Scientist: The target is a winged helix-turn-helix domain-containing protein from Enterococcus hulanensis.

Target sequence: PVHPKKNLTISSLPLSASEERLLTILYQHQTVVTSREDLCREMWRKPKTHSTMSQLSTLVSKLKRKLEEVGLNGEIIETSWGQGYRLSEQAYEQLYMEEH

Starting minibinder: SSKYKGYLVDQDLVDTTMEFILSEGGNKAVESVYQKIKNDGNISPDFKLAAKLVREVILEKGIKLDGLSKKEQAETSKRVWKYVEKKLQ

Predicted starting complex, target first:
């Protein structure tokens, strides 16, 4: 990265508990795609179903909106048809997760 | 002004709906997928709206969903999203 991590600490963002948990999981994977099935398991310990996939997609959409509102611009959470979700490198470099 | 103000519908919700439809039989599955989403109490109003608009677009534009390669599925889903996006304005 060109610059050290910025002062956008995940725990201080105005996110719901589910949104913060999702962002934390994506951050722990850095910029590697996490499949929708893996995300359903990590979020809720549930299998991929119509209901859990719909809930996941909705939660991702809400998280993206809130990250845009706090000033993260551009493609923040990337997705490809039939795959999963990842943080963009730009978003990853702007966020920070406290180790404790 | 938009009659869907207050809803959060984006391409990912449309793509997710399209994945259900394509995996469950394409054109013949459109109605059954919509009904499953509509009737599921755990699915958000945003996603239910996305599914409703996807169904409307497929029917209104006569979108063919049979025999599509993976690349064609992605392209078709993007096309459906563009029509849904217009309905949201």
């Amino acid at each position: 990265p060109v610059h050290p991590k910025k002062n956008l600490t995940i725990s201080s963002l105005p996110l719901s508990a589910s949104e913060e948990r999702l962002l934390t999981i994506l951050y722990q994977h850095q910029t590697v795609v996490t499949s929708r099935e893996d995300l359903c398991r990590e979020m809720w310990r549930k299998p991929k179903t119509h209901s859990t996939m719909s809930q996941l997609s909705t939660l991702v959409s809400k998280l993206k909106r809130k990250l845009e509102e706090v000033g993260l611009n551009g493609e923040i959470i990337e997705t490809s048809w039939g795959q999963g979700y990842r943080l963009s490198e730009q978003a990853y470099e702007q966020l920070y997760m406290e180790e404790h | 002004s938009s009659k869907y103000k207050g809803y959060l519908v984006d391409q990912d919700l449309v793509d997710t709906t399209m994945e259900f439809i394509l995996s469950e039989g394409g054109n013949k599955a459109v109605e059954s997928v919509y009904q499953k989403i509509k009737n599921d109490g755990n699915i958000s109003p945003d996603f239910k709206l996305a599914a409703k608009l996807v169904r409307e677009v497929i029917l209104e534009k006569g979108i063919k969903l049979d025999g599509l390669s993976k690349k064609e599925q992605a392209e078709t889903s993007k096309r459906v999203w563009k029509y849904v996006e217009k309905k949201l304005q």

All structures and binding outcomes here come from prediction, not measurement.

The first variant has L8→Y in the binder's second strand and F47→I in its third helix. L8 lies against target S61, K62 and R65, and F47 against target S54. What happens?

Colleague: Predicted binding is much weaker, and no reliable complex emerges. A bulkier residue at 8 or the missing ring at 47 could spoil the fit. The starting design remains the baseline.

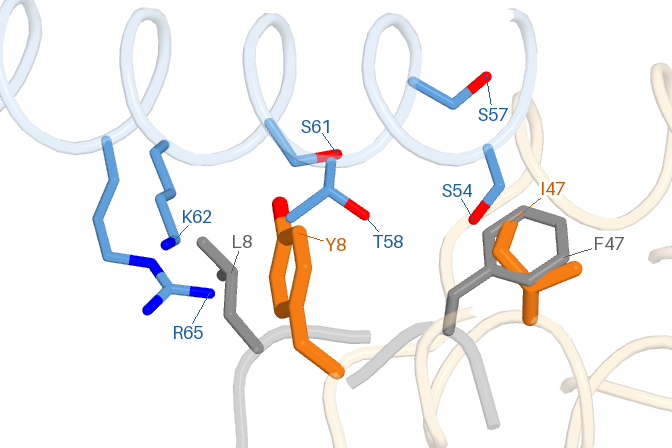
L8→Y and F47→I near target S54, S61, K62 and R65, with old side chains gray, new ones orange and target residues blue. Each close-up shows one of several predicted models, with close polar atoms joined by dashes; the description keeps to bonds found in a majority of the models.

Scientist: What about D10→W with E19→K? Loop residue D10 hydrogen-bonds to target S61, while E19, in helix 1, forms a salt bridge with target R36 and contacts W81 and G82.

Colleague: The pair is predicted to be very damaging, leaving the pose uncertain. Two acids disappear, and lysine may be repelled by the target's R36.

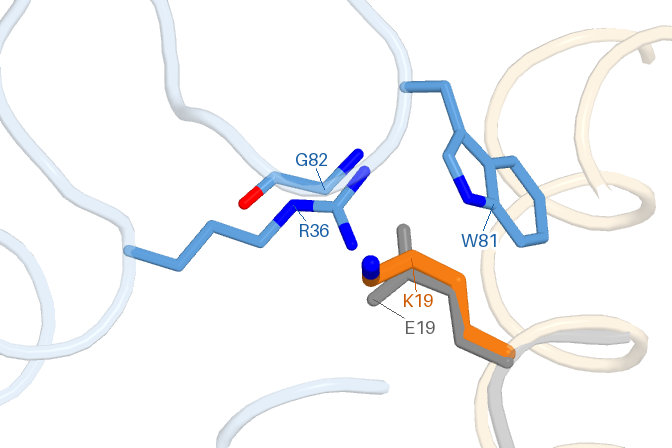
E19→K, overlaid on the earlier design's pose, near target R36, W81 and G82.

Scientist: Next come Q11→E, L13→F and S23→K, all in helix 1. Only L13 has a steady contact, with target S57.

Colleague: This is expected to enhance affinity greatly and becomes the baseline. F13 spreads across target S57, T58 and S61, and E11 reaches target W81. Broader packing plausibly outweighs placing E11 near the target's E75 and K23 near its K48, both like-charge pairs, though no mutation can be credited alone.

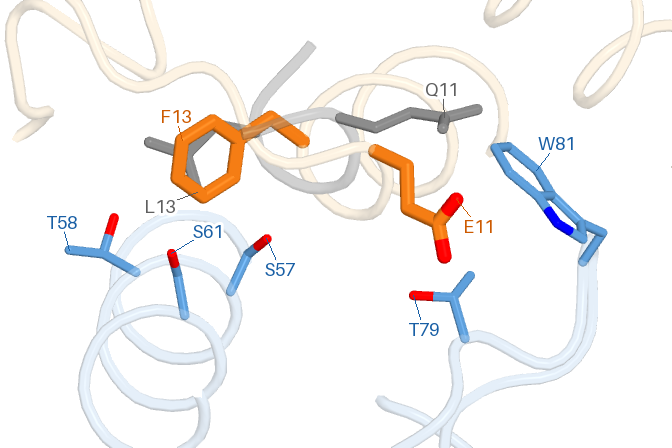
L13→F and Q11→E with target S57, T58, S61 and W81.

Scientist: And D12→M with S44→R? In helix 1, D12 pairs with target R36 and hydrogen-bonds to S57, T79 and Y85. Loop residue S44 grazes target T58.

Colleague: Expect a far weaker binder. M12 rests on target V60, S61 and Y85 but cannot recreate the polar network. R44 meets target T58 and brings positive charge near K62, which may add to the cost.

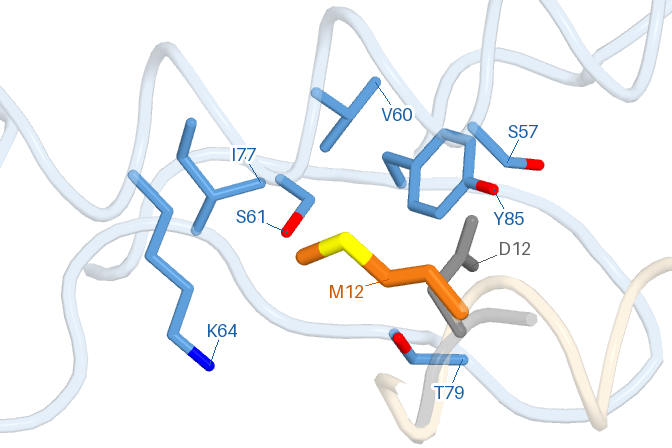
D12→M among target S57, V60, S61, T79 and Y85.

Scientist: Take E19→H and F20→L in helix 1. E19 now bridges target R36 and K48, and F20 covers target T49, H50 and M53.

Colleague: Predicted binding is stronger, so both carry forward. H19 lies against target R36 and hydrogen-bonds to E37, while L20 retains H50 and M53. Binder K23 trades its proximity to target K48 for a salt bridge with E37, and binder D40 bonds to target H50. Those gains may offset the lost bridges.

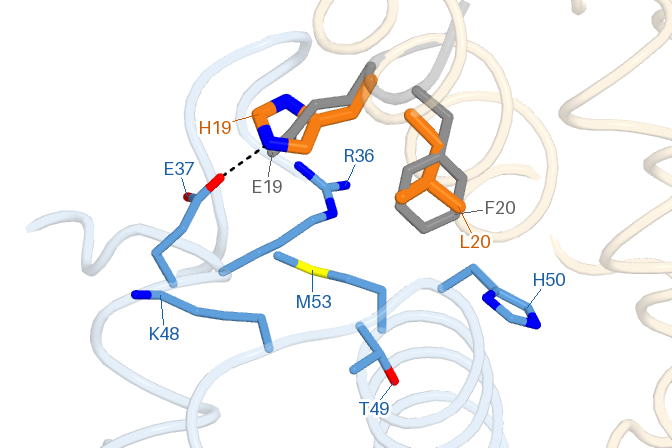
F20→L and E19→H beside target R36, E37, K48, H50 and M53.

Scientist: How about E11→D and D15→E in helix 1, plus N42→L in a loop? E11 touches target W81, and N42 brushes target S51. D15 pairs with target R36, contacts T79 and W81, and bonds to the G82 backbone.

Colleague: Together they are expected to reduce affinity sharply, with no dependable pose. Charge is conserved, so the acids' lengths may matter, although the new leucine could also be responsible.

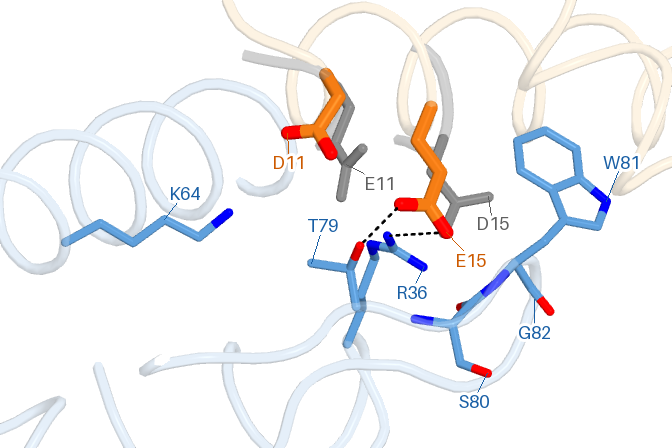
D15→E and E11→D near target R36, T79, W81 and G82.

Scientist: Now F13→I and D40→E. The ring spans target S57, T58 and S61, and the loop aspartate hydrogen-bonds to target H50.

Colleague: Predicted binding is far weaker. I13 hardly reaches target S57, E40 has no lasting partner, and binder D10 loses target S61 and K64. Branched isoleucine probably cannot cover the surface that the flat ring does.

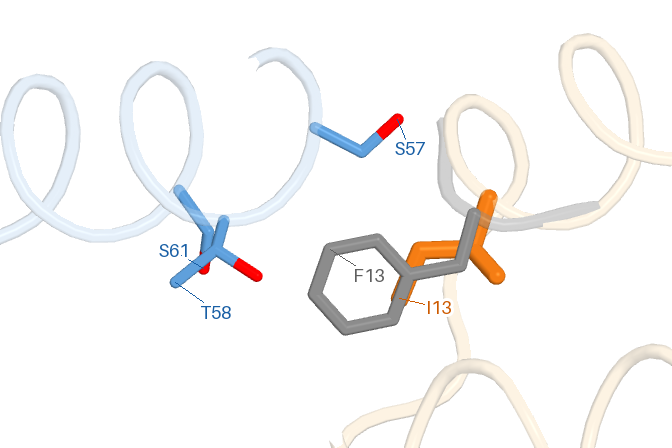
F13→I opposite target S57, T58 and S61.

Scientist: What of I43→N in a loop and S77→M in helix 4? They sit against target S54 and W81, respectively.

Colleague: That combination is predicted to be highly damaging, and the binder cannot be placed with confidence. Asparagine gives up a nonpolar contact, and methionine may crowd the target tryptophan.

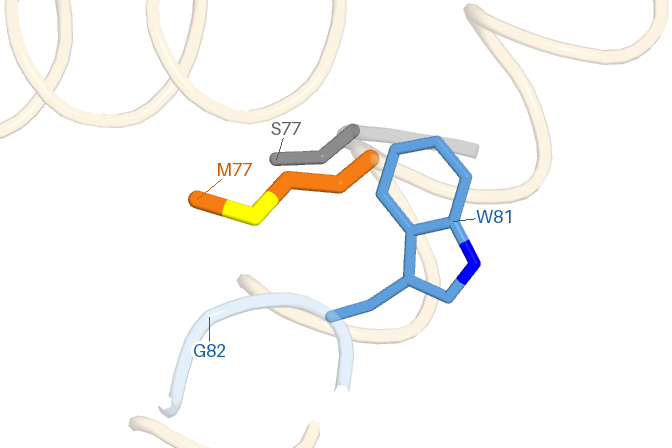
S77→M beside target W81 and G82.

Scientist: Consider D10→H with K36→L. D10 hydrogen-bonds to target S61 and pairs with K64, while K36, in helix 2, leans on target H50.

Colleague: It is expected to be a much weaker binder. L36 still contacts target H50, but H10 only skims S61. Losing the aspartate's salt bridge and hydrogen bond seems the likelier cause.

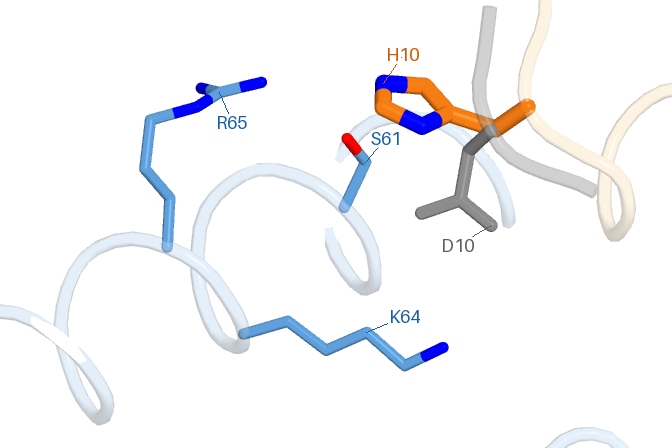
D10→H near target S61, K64 and R65.

Scientist: And E11→M with T16→S, both in helix 1? E11 touches target W81. T16 hydrogen-bonds to target R36, S57 and Y85 and nestles against M53 and S57.

Colleague: Predicted affinity drops steeply. M11 keeps target W81, and S16 still bonds to R36 and S57, but its packing and the Y85 bond vanish. Binder H19 and K23 also lose target E37. Threonine's methyl may help seat this helix.

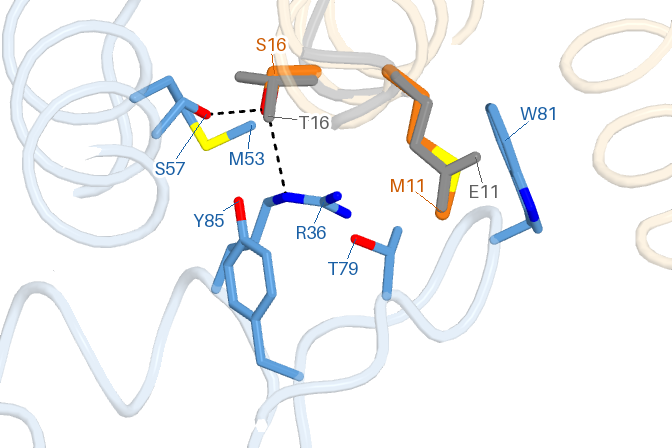
T16→S and E11→M with target R36, M53, S57, W81 and Y85.

Scientist: Suppose we take F13→L, at the ring over target S57, T58 and S61, with K78→R, where helix 4 meets target W81?

Colleague: Binding is predicted to be much weaker. R78 preserves its contact, whereas L13 scarcely touches target S57 and binder D10 lets go of S61. As with isoleucine, this suggests the ring supports its neighbours too.

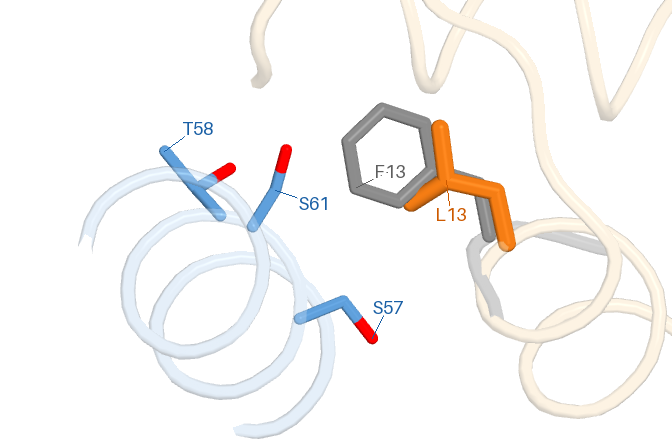
F13→L facing target S57, T58 and S61.

Scientist: Next are D15→F, F47→H and S77→L. D15 engages target R36, T79, W81 and G82, F47 lies on target S54 and S57, and S77 adjoins target W81.

Colleague: The trio is predicted to be severely damaging, with no trustworthy arrangement. Phenylalanine cannot supply D15's polar bonds, histidine makes 47 more polar, and leucine enlarges 77. Any of these could contribute.

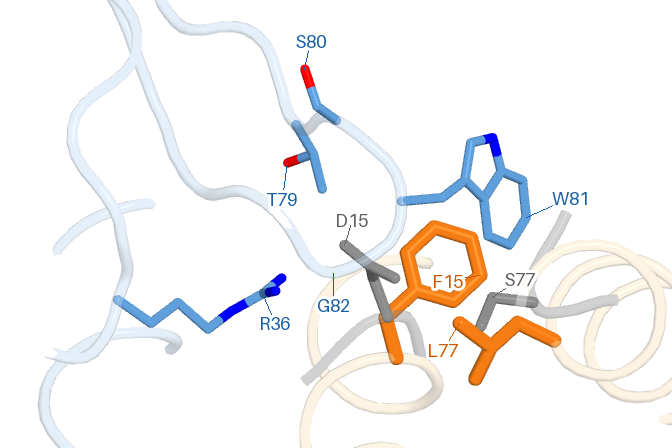
D15→F and S77→L around target R36, T79, W81 and G82.

Scientist: What about L8→E and H19→E? L8 rests on target R65, and H19 contacts target R36 and bonds to E37.

Colleague: These are expected to enhance affinity substantially, giving a new baseline. E8 forms a salt bridge with target R65, and E19 bridges R36 and K48 while touching M53. Binder K23 loses target E37, but matching acids to basic residues probably outweighs that. Since glutamate returns at 19, the earlier gain may have owed more to L20, though neither is isolated.

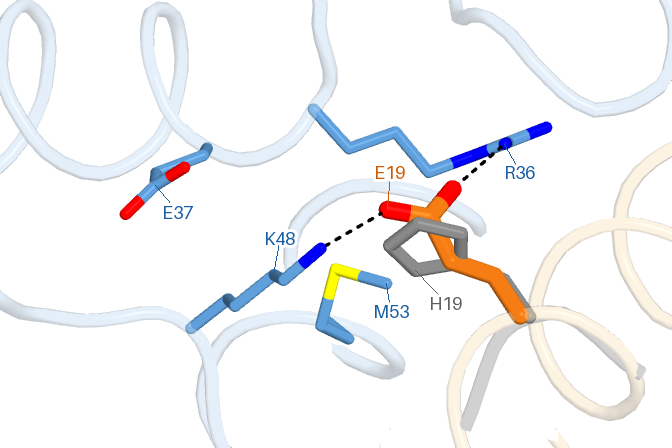
H19→E among target R36, E37, K48 and M53.

Scientist: Then F13→Y and F47→L? F13 currently covers target S57 and S61, and F47 covers target S54 and S57.

Colleague: The variant is expected to be a far weaker binder. Y13 keeps only target S57, L47 keeps only S54, and binder D10 loses S61. An added hydroxyl may not fit at 13, and leucine offers less surface at 47.

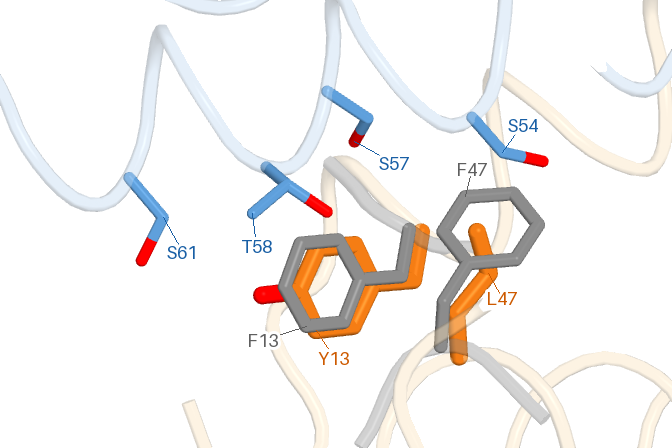
F13→Y and F47→L along target S54, S57, T58 and S61.

Scientist: How do D10→T, F47→G and A74→P fare? D10 holds target S61 and K64, F47 meets target S54 and S57, and A74, in helix 4, touches target W81.

Colleague: Predicted binding is drastically weaker, and the pose is unresolved. A charge and a ring are removed, while glycine and proline may both destabilize their helices.

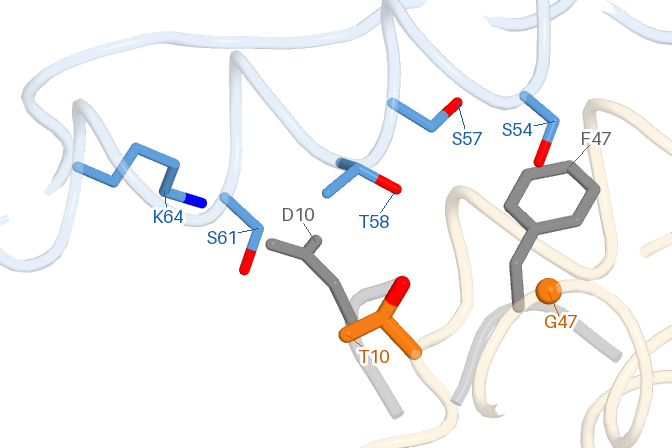
F47→G and D10→T near target S54, S57, S61 and K64.

Scientist: And E19→K, K23→Y and S77→E? E19 bridges target R36 and K48, K23 lies along target K48, and S77 borders target W81.

Colleague: They are expected to reduce affinity heavily, with no convincing complex. Lysine at 19 again faces positive target residues, so repulsion is plausible, but the other mutations cloud the cause.

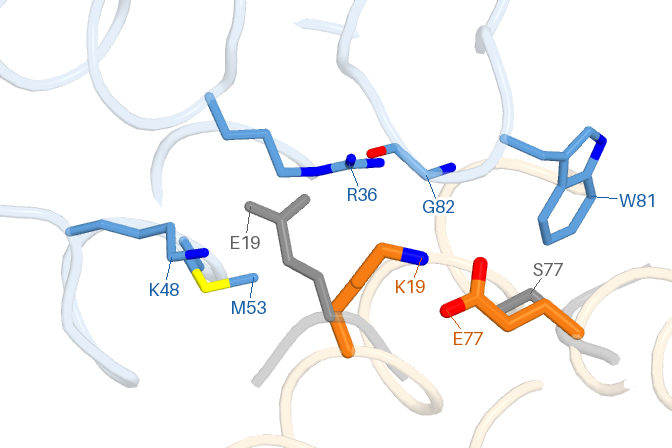
E19→K and S77→E with target R36, K48, M53 and W81.

Scientist: Take D12→W and S77→F. D12 links target R36, S57, T79 and Y85, and S77 sits by target W81.

Colleague: This is predicted to be very damaging, and no clear binding mode appears. Tryptophan probably disrupts the polar network, and phenylalanine may be too large at 77.

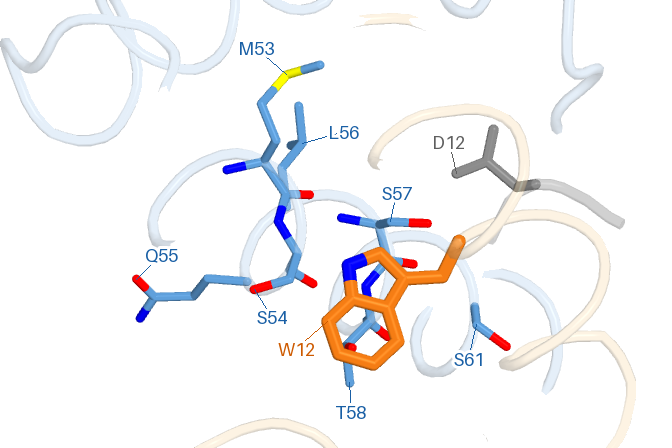
D12→W, overlaid on the earlier design's pose, near target M53, S54, S57, T58 and S61.

Scientist: What about D15→I with I43→S? D15 pairs with target R36 and contacts T79, W81 and the G82 backbone, while I43 rests on target S54.

Colleague: Predicted binding is much weaker. I15 keeps only target W81, and S43 just brushes S54 and T58. Binder T16 also loses its bond to target R36, and D10 loses S61. A nonpolar side chain seems a poor substitute for the aspartate.

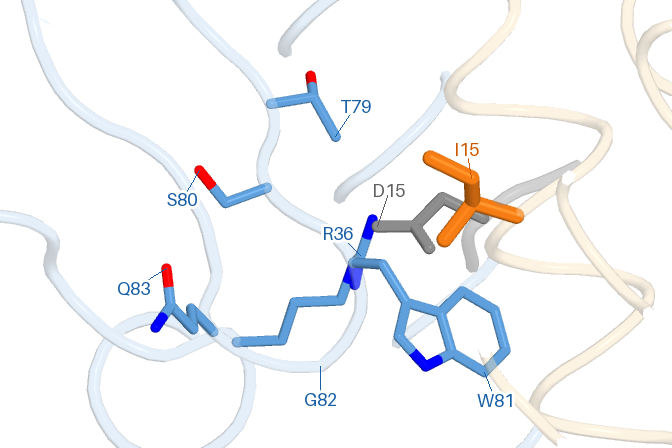
D15→I beside target R36, T79, W81 and G82.

Scientist: Which design comes out best overall?

Colleague: The baseline reached with L8→E and H19→E. Relative to the start, it carries L8→E, Q11→E, L13→F, F20→L and S23→K. Its predicted binding is far stronger, and its interface is modelled with confidence.

Final sequence: SSKYKGYEVDEDFVDTTMELILKEGGNKAVESVYQKIKNDGNISPDFKLAAKLVREVILEKGIKLDGLSKKEQAETSKRVWKYVEKKLQ

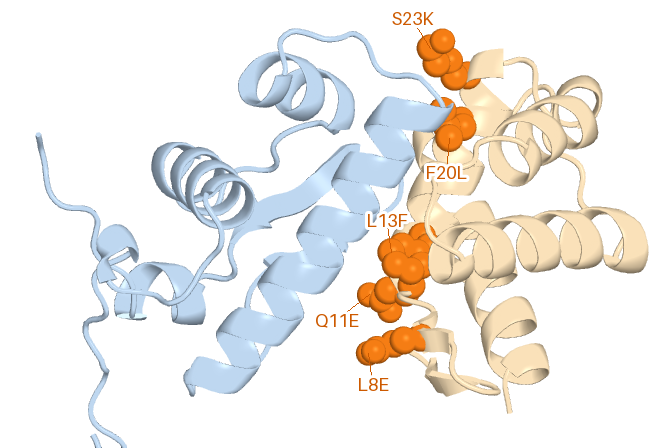
The whole final complex, with the target pale blue, the binder pale orange and side chains that differ from the start as orange spheres.

Scientist: So what does this target want from a binder?

Colleague: The predictions favor acids facing its basic residues: binder E8 for target R65, D10 for K64, and D12, D15 and E19 around R36, with E19 also reaching K48. The three aspartates add hydrogen bonds, as does binder T16, whose methyl appears useful for packing.

They also favor phenylalanine at binder 13 and 47 and isoleucine at 43, covering the target helix from S54 to S61, with leucine at 20 against target H50 and M53. Around target W81, binder A74 and S77 seem best kept small.

The changes to avoid are lysine at 19, replacing those aspartates or either phenylalanine, and enlarging 77. Every variant combines mutations, so these preferences are inferences, firmest where several substitutions at one position agree.